Researcher: The target is the AttT protein from Pseudomonadota, possibly a single domain of it: MTIDYAILHATPTVQVYRNLRQAAGLSPKTLEAASRGLPNTLFAVQIIHDSEVVAMGRVIGDGGTFYQVVDIAVTPAHQGRGLGKKIMREIQAYLQLAVPPSGYVSLLADGEAYRLYQQFGFALTAPATVGMALKNTEGPHHLPGKLPQDLRQ

The starting design is a 90-residue minibinder: DDDDDDDDDEDEARRALIAIQLAQKMDKVLVEIYKINLEVDDDDVDEEAESLFDDFQEALRALKRGDDGAEDEMRRALDAHRELLAEMRR

Co-folded model of the target and the binder:
């Protein structure tokens, strides 16, 4: 039982991605956001049990200066079995090979998840550097053909 | 002997391969739909694409269960997204 997990280095499909975020209690991503975003993944890991993806993790960024670890998720039925550590080991291995000098790697940790990430070298950066977020809700949509106001003068 | 286990493993592997292949094709179609809709910004496209994707997800769950006809349902849902894309390119 404890050795029946398979590791796959591949970006999840949109269907797998959205379902796993929902199952893990993470905020939903729209079909548009997932469809546009997943192709820009630098590295992804999926953990598979009985032909089902039960955990994932992703690294995004520009491939040189800034990287962000995102989408660390484990389905509830498989939590508490070290899968978060398995994911972070794969991500750490990738980052050690891929990130050049001066590359900056960050993440945002929910609640007590920072304890997991600290085991892999991530450190709290407050108060010298604090996280900031812009909440994006559905705003008004532009009509077709309308030019945006260009503020460059 | 383990003939039943071998047949079940092969059928499950075949269904998993079909599911992955169709989901990858769907992802490619979705990329093109949203590439165009980034400029058009049409909420009706978003709603239709989400509704069609719900159909695809239902078919995928049916395929994983081994339901008869689920592969055809996934292909029809994929074709519906392809038709949406074709309409957007006209």
């Amino acid at each position: 039982m404890t050795i029946d997990y398979a590791i796959l280095h591949a970006t999840p499909t949109v269907q797998v991605y959205r379902n796993l975020r929902q199952a893990a209690g993470l905020s939903p991503k729209t079909l548009e956001a997932a469809s546009r975003g997943l192709p820009n993944t630098l590295f992804a890991v999926q953990i598979i049990h009985d032909s089902e993806v039960v955990a994932m993790g992703r690294v995004i960024g520009d491939g040189g200066t800034f990287y962000q670890v995102v989408d660390i998720a484990v389905t509830p039925a498989h939590q508490g079995r070290g899968l978060g550590k398995k994911i972070m080991r794969e991500i750490q291995a990738y980052l050690q090979l891929a990130v050049p000098p001066s590359g900056y790697v960050s993440l945002l940790a929910d609640g007590e998840a920072y304890r997991l990430y600290q085991q892999f070298g991530f450190a709290l950066t407050a108060p010298a550097t604090v996280g900031m977020a812009l909440k994006n809700t559905e705003g008004p949509h532009h009509l077709p053909g309308k030019l945006p106001q260009d503020l460059r003068q | 002997d383990d003939d039943d286990d071998d047949d079940d493993d092969e059928d499950e592997a075949r269904r998993a391969l079909i599911a992955i292949q169709l989901a990858q094709k769907m992802d490619k179609v979705l990329v093109e739909i949203y590439k165009i809709n980034l400029e058009v910004d049409d909420d009706d496209v978003d709603e239709e694409a989400e509704s069609l994707f719900d159909d695809f997800q239902e078919a995928l769950r049916a395929l994983k269960r081994g339901d008869d006809g689920a592969e055809d349902e996934m292909r029809r849902a994929l074709d519906a997204h392809r038709e949406l894309l074709a309409e957007m390119r006209r």

Where do they meet?

Modeller: The binder's first two helices cover target Thr13, Val14 and Gln15 and a helical stretch from Leu31 to Arg36, with salt bridges to target Arg18 and Glu52. All structures and binding effects here are predictions, so experiments might disagree. Residues belong to the binder unless I call them the target's.

Researcher: Does the candidate with Q57E and H81M show higher affinity than the start?

Modeller: Yes, predicted affinity rises, making it the current lead. On helix 2, Glu57 rests against target Gln15 as glutamine did, while position 81 on helix 3 makes no lasting contact either way. The contacts don't explain the gain.

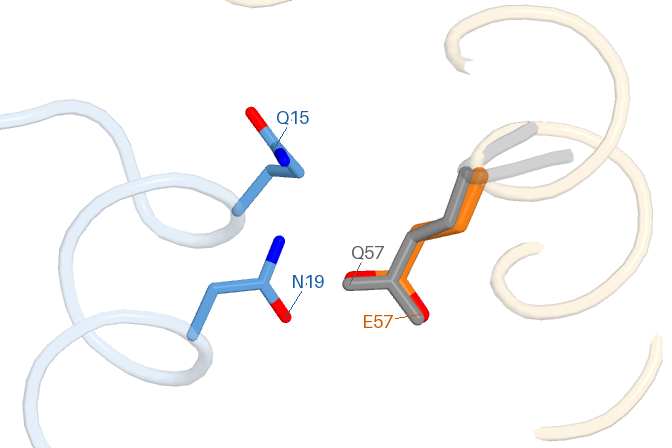
Q57E near target Gln15 and Asn19, with the old side chain gray, the new one orange and target residues blue. Dashes in these pictures mark polar contacts in a single prediction; the description keeps to bonds found in a majority of the models.

Researcher: How would A13L and D46P change engagement with the target?

Modeller: Predicted engagement is about the same, so the lead stays. Leu13 loses alanine's faint contact with target Ser51. Pro46 removes a negative charge near target Glu32, but Glu50 loses its bonds to target Arg18 and the Leu31 backbone, perhaps offsetting that relief.

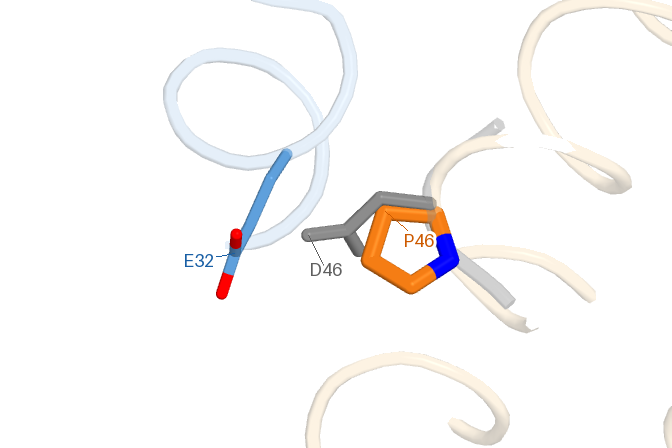
D46P beside target Glu32.

Researcher: Are L30A and E57R likely to hurt the interaction?

Modeller: Yes, the predicted damage is severe. Leu30 lay against target Leu31, and Glu57 against target Gln15, but this candidate cannot be placed reliably. Shortening the leucine may remove needed hydrophobic contact, though the charge reversal could also contribute.

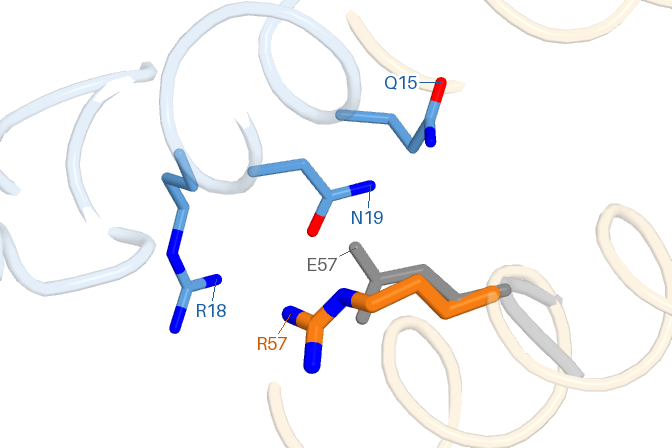
E57R overlaid on the lead's pose, near target Gln15, Arg18 and Asn19.

Researcher: What do D27Y and F53M do to the interaction?

Modeller: They loosen it greatly in the prediction, leaving no trustworthy arrangement. In the lead, Asp27 hydrogen-bonds to the backbone of target Val14, and Phe53 spans target Val14, Gln15 and Leu31. Tyrosine probably cannot reproduce that close bond, and methionine lacks the broad ring.

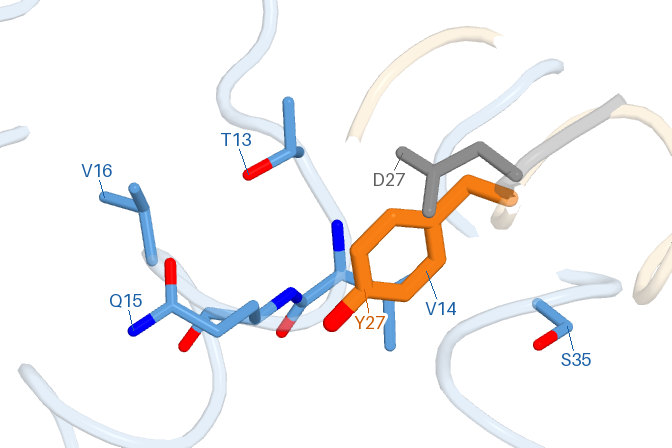
D27Y overlaid on the lead's pose, near target Thr13, Val14 and Ser35.

Researcher: Does D27Y paired with L60Q improve on the lead's affinity?

Modeller: No, computed affinity falls steeply, and the binder's placement is uncertain. Leu60 normally leans on target Gln15. Bulky Tyr27 is a suspect in both candidates that carry it, although neither isolates it.

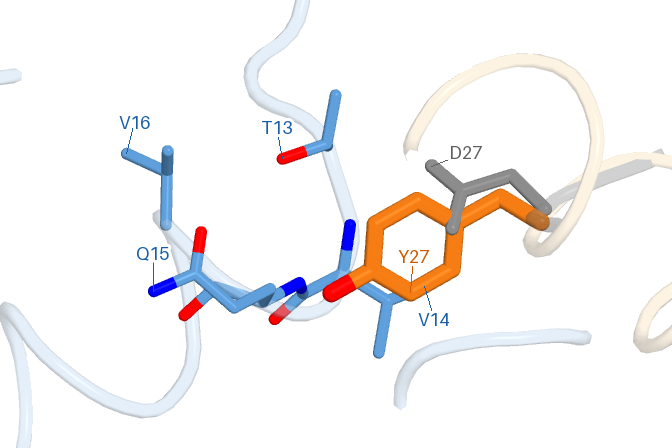
D27Y overlaid on the lead's pose, beside target Thr13 through Val16.

Researcher: How does engagement respond to Y34A and E57N?

Modeller: It is predicted to weaken sharply. Tyr34 covered target Leu31, Glu32, Ser35 and Arg36, of which alanine reaches only Arg36. Asn57 still meets target Gln15, but Leu60 no longer does. Losing the ring's wide surface is a plausible main cause.

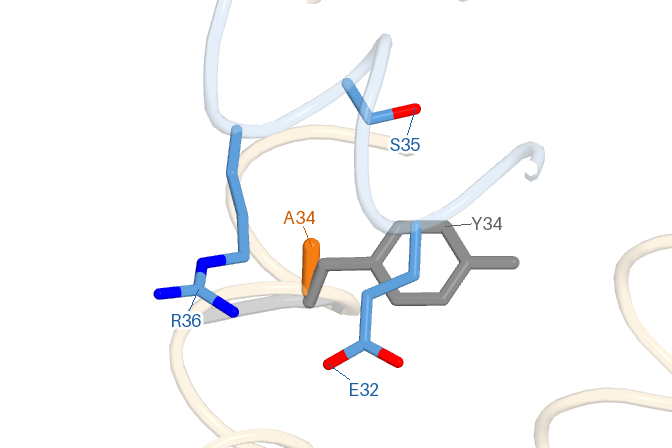
Y34A near target Glu32, Ser35 and Arg36, with the old binder overlaid on the new pose.

Researcher: Would L30F and F53M harm binding?

Modeller: Yes, modelled binding is far weaker, with no dependable pose. Leu30 and Phe53 both touched target Leu31. Their replacements are still hydrophobic, which suggests that this patch needs particular shapes as well as a nonpolar surface.

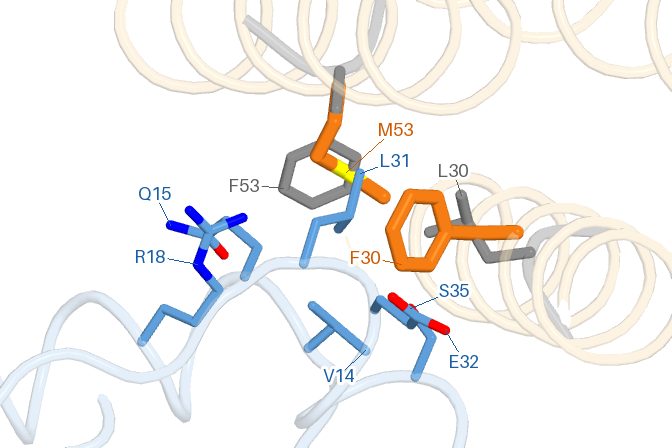
L30F and F53M overlaid on the lead's pose, around target Val14, Gln15 and Leu31.

Researcher: Tell me what Y34W and L38S do.

Modeller: They loosen the predicted interaction. Trp34 keeps tyrosine's neighbours, while Ser38 only grazes target Arg36, where leucine sat closely. Asp41 gains a hydrogen bond to target His141, apparently without compensating. Either the larger ring or the polar serine could be responsible.

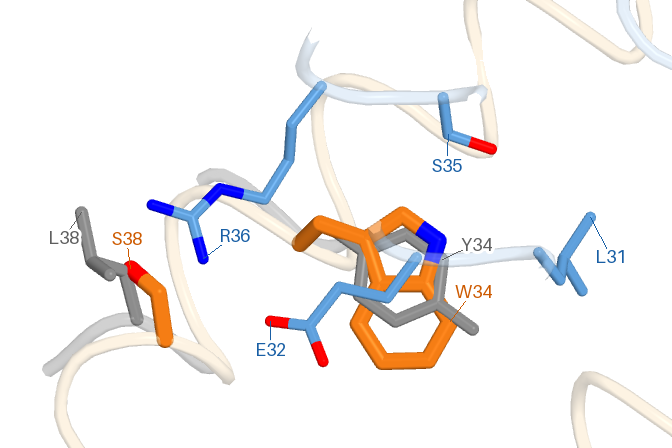
Y34W and L38S beside target Leu31, Glu32, Ser35 and Arg36.

Researcher: Is affinity enhanced with A16S and L30N?

Modeller: No, it is expected to be much lower, and no reliable complex emerges. Ala16 only brushed target Ser51, so the likelier cause is polar asparagine replacing the leucine that faces hydrophobic target Leu31.

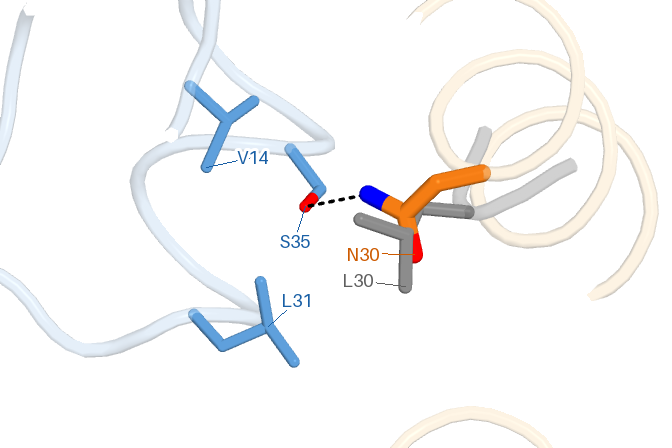
L30N near target Val14, Leu31 and Ser35.

Researcher: How would E12R and V31A alter engagement?

Modeller: They strengthen it in the prediction, and this candidate becomes the current lead. On helix 1, Glu12 hardly reached target Asp50, whereas Arg12 forms a salt bridge with it. Ala31, like valine, skims target Ser35 and Pro39. The new charge pair may explain the gain, which comes despite Glu50 losing its bonds to target Arg18 and the Leu31 backbone.

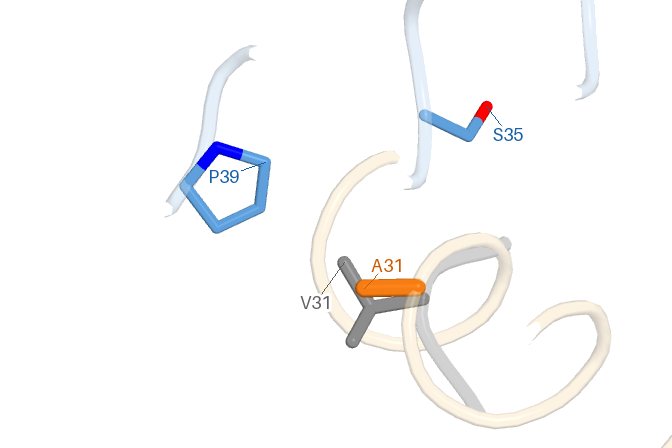
V31A beside target Ser35 and Pro39.

Researcher: Are A31M and F53L likely to hurt?

Modeller: Yes, predicted binding suffers badly. Met31 settles against target Pro39 and Glu50 regains its salt bridge, but Leu53 keeps only target Leu31, giving up Val14 and Gln15. Leu60 also leaves target Gln15. Leucine seems too small to bridge the patch as phenylalanine does.

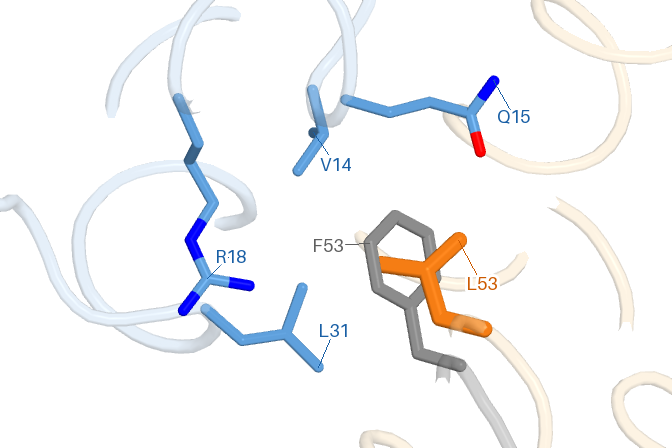
F53L among target Val14, Gln15, Arg18 and Leu31.

Researcher: What is the effect of E50Q and K64M?

Modeller: Nothing notable; the modelled interaction holds and the lead stays. Gln50 still lies against target Leu31, while Met64 gives up lysine's salt bridge to target Glu52. That bridge looks dispensable, unless removing the charge at 50 masks its loss.

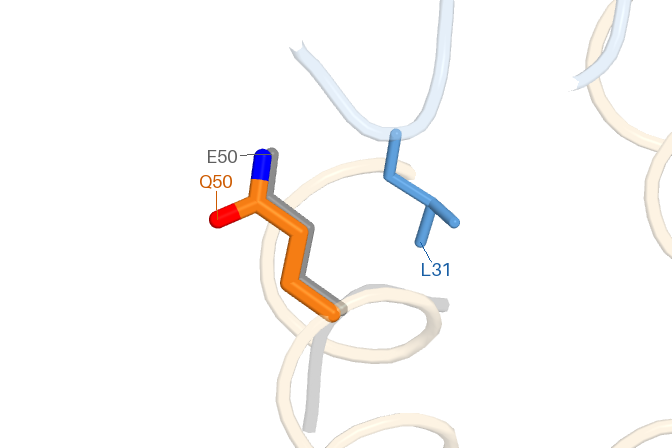
E50Q beside target Leu31.

Researcher: Does the R12D and L38F candidate bind more tightly than the lead?

Modeller: No, its predicted affinity is lower. Phe38 meets target Arg36 as leucine did, but Asp12 loses the salt bridge to target Asp50. That fits a preference for positive charge at 12, though the bulkier Phe38 may share the blame.

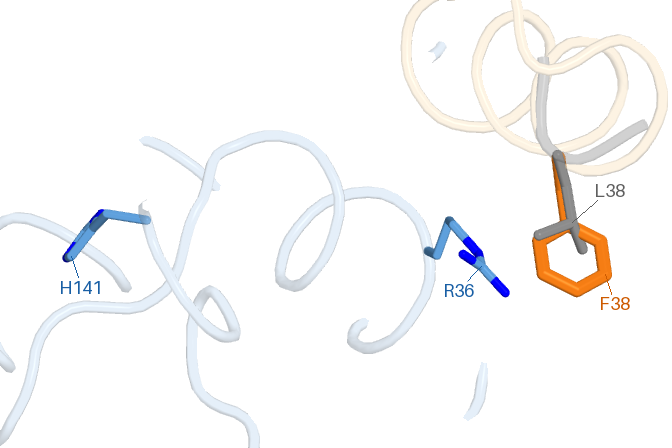
L38F near target Arg36 and His141.

Researcher: What happens to engagement with A31D and K64R?

Modeller: Computed engagement weakens, even though Glu50 recovers its polar bonds. Arg64 still touches target Glu52 but trades the salt bridge for a hydrogen bond to the backbone of target Ser51. Asp31 remains marginal to target Ser35 and Pro39, where an unpaired charge may be costly.

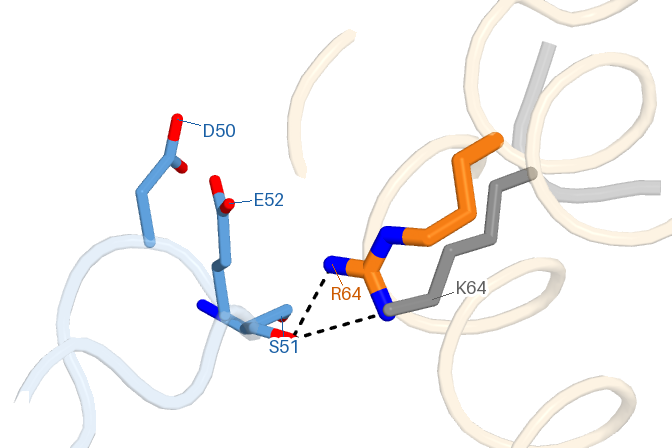
K64R beside target Asp50, Ser51 and Glu52.

Researcher: Would E50V and R61D damage the interaction?

Modeller: No, they are predicted to help, and both mutations enter the current lead. Val50 keeps glutamate's contact with target Leu31, and a nonpolar side chain plausibly suits that neighbour better. Asp61 lightly touches target Gln15, where arginine had no stable contact, so it may contribute too.

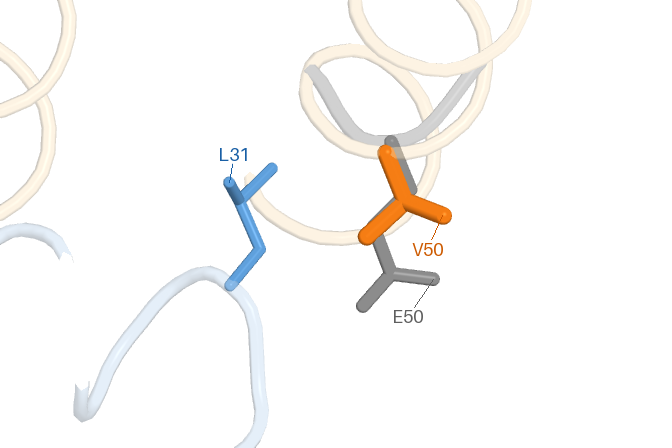
E50V beside target Leu31.

Researcher: Say what D27S and L30T do to the interaction.

Modeller: They loosen it in the model. Ser27 keeps the hydrogen bond to target Val14's backbone but loses aspartate's close fit against target Thr13 and Val14. Thr30 exchanges contact with target Leu31 for a hydrogen bond to target Ser35. These bonds apparently cannot replace the lost packing.

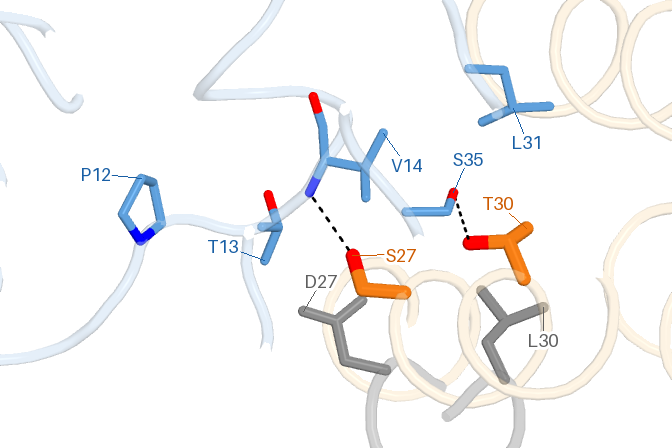
D27S and L30T near target Thr13, Val14, Leu31 and Ser35.

Researcher: Do L38A and E58A raise affinity?

Modeller: No, predicted affinity is comparable, so neither is kept. Ala38 retains little of leucine's contact with target Arg36, and position 58 has no lasting contact before or after. The leucine's contact seems to add little.

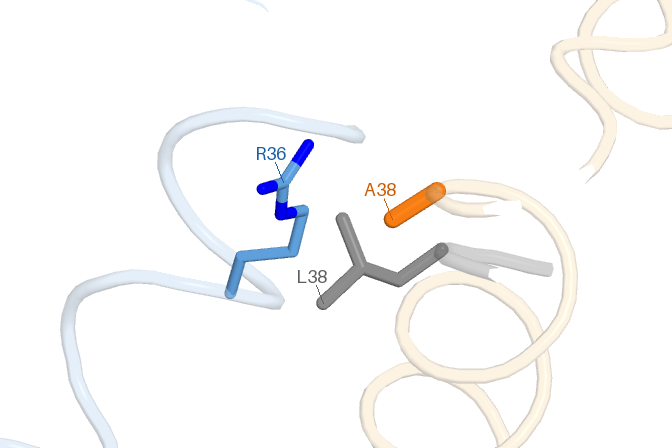
L38A beside target Arg36.

Researcher: How would L38A with D43E change engagement?

Modeller: Modelled engagement is essentially unchanged, and the lead stays. Ala38 again only brushes target Arg36, and neither acid at 43 holds a target contact here. This supports the idea that position 38 tolerates alanine.

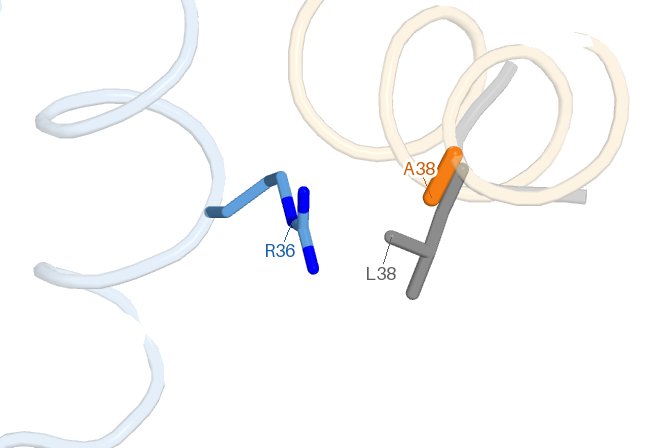
L38A with target Arg36.

Researcher: Which design is best overall?

Modeller: The current lead, predicted to bind far better than the start and with a confidently modelled interface. It carries E12R, V31A, E50V, Q57E, R61D and H81M: DDDDDDDDDEDRARRALIAIQLAQKMDKVLAEIYKINLEVDDDDVDEEAVSLFDDFEEALDALKRGDDGAEDEMRRALDAMRELLAEMRR

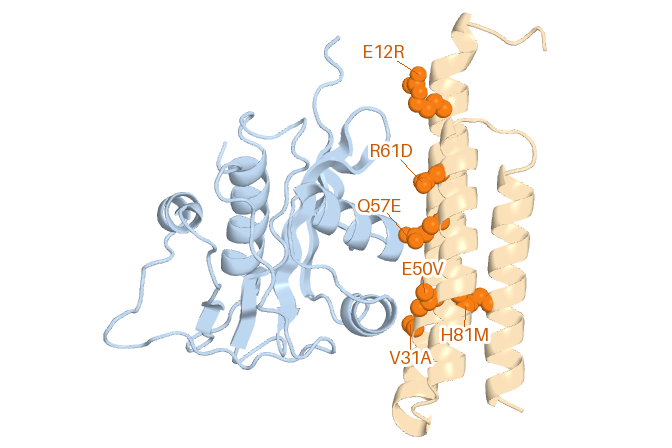
The final complex, with the target pale blue, the binder pale orange and side chains changed from the start as orange spheres.

Researcher: What does this target want from a binder?

Modeller: The predictions favor a closely fitted hydrophobic cluster around target Leu31: leucine at 30, tyrosine at 34, and phenylalanine at 53 reaching across to target Val14 and Gln15. Beside it, they favor aspartate at 27, which both packs and bonds to the target backbone, with Glu57 and Leu60 against target Gln15.

Because the mutations come in pairs, individual credit is an inference. Nonpolar valine at 50 and positive arginine at 12 each accompany a predicted gain, although the bridge to target Asp50 is not among the final model's contacts. Leu38 and Lys64 appear more replaceable. The predictions argue against shrinking or reshaping the aromatics at 34 and 53, a bulky ring at 27, and smaller, larger or polar substitutes at 30.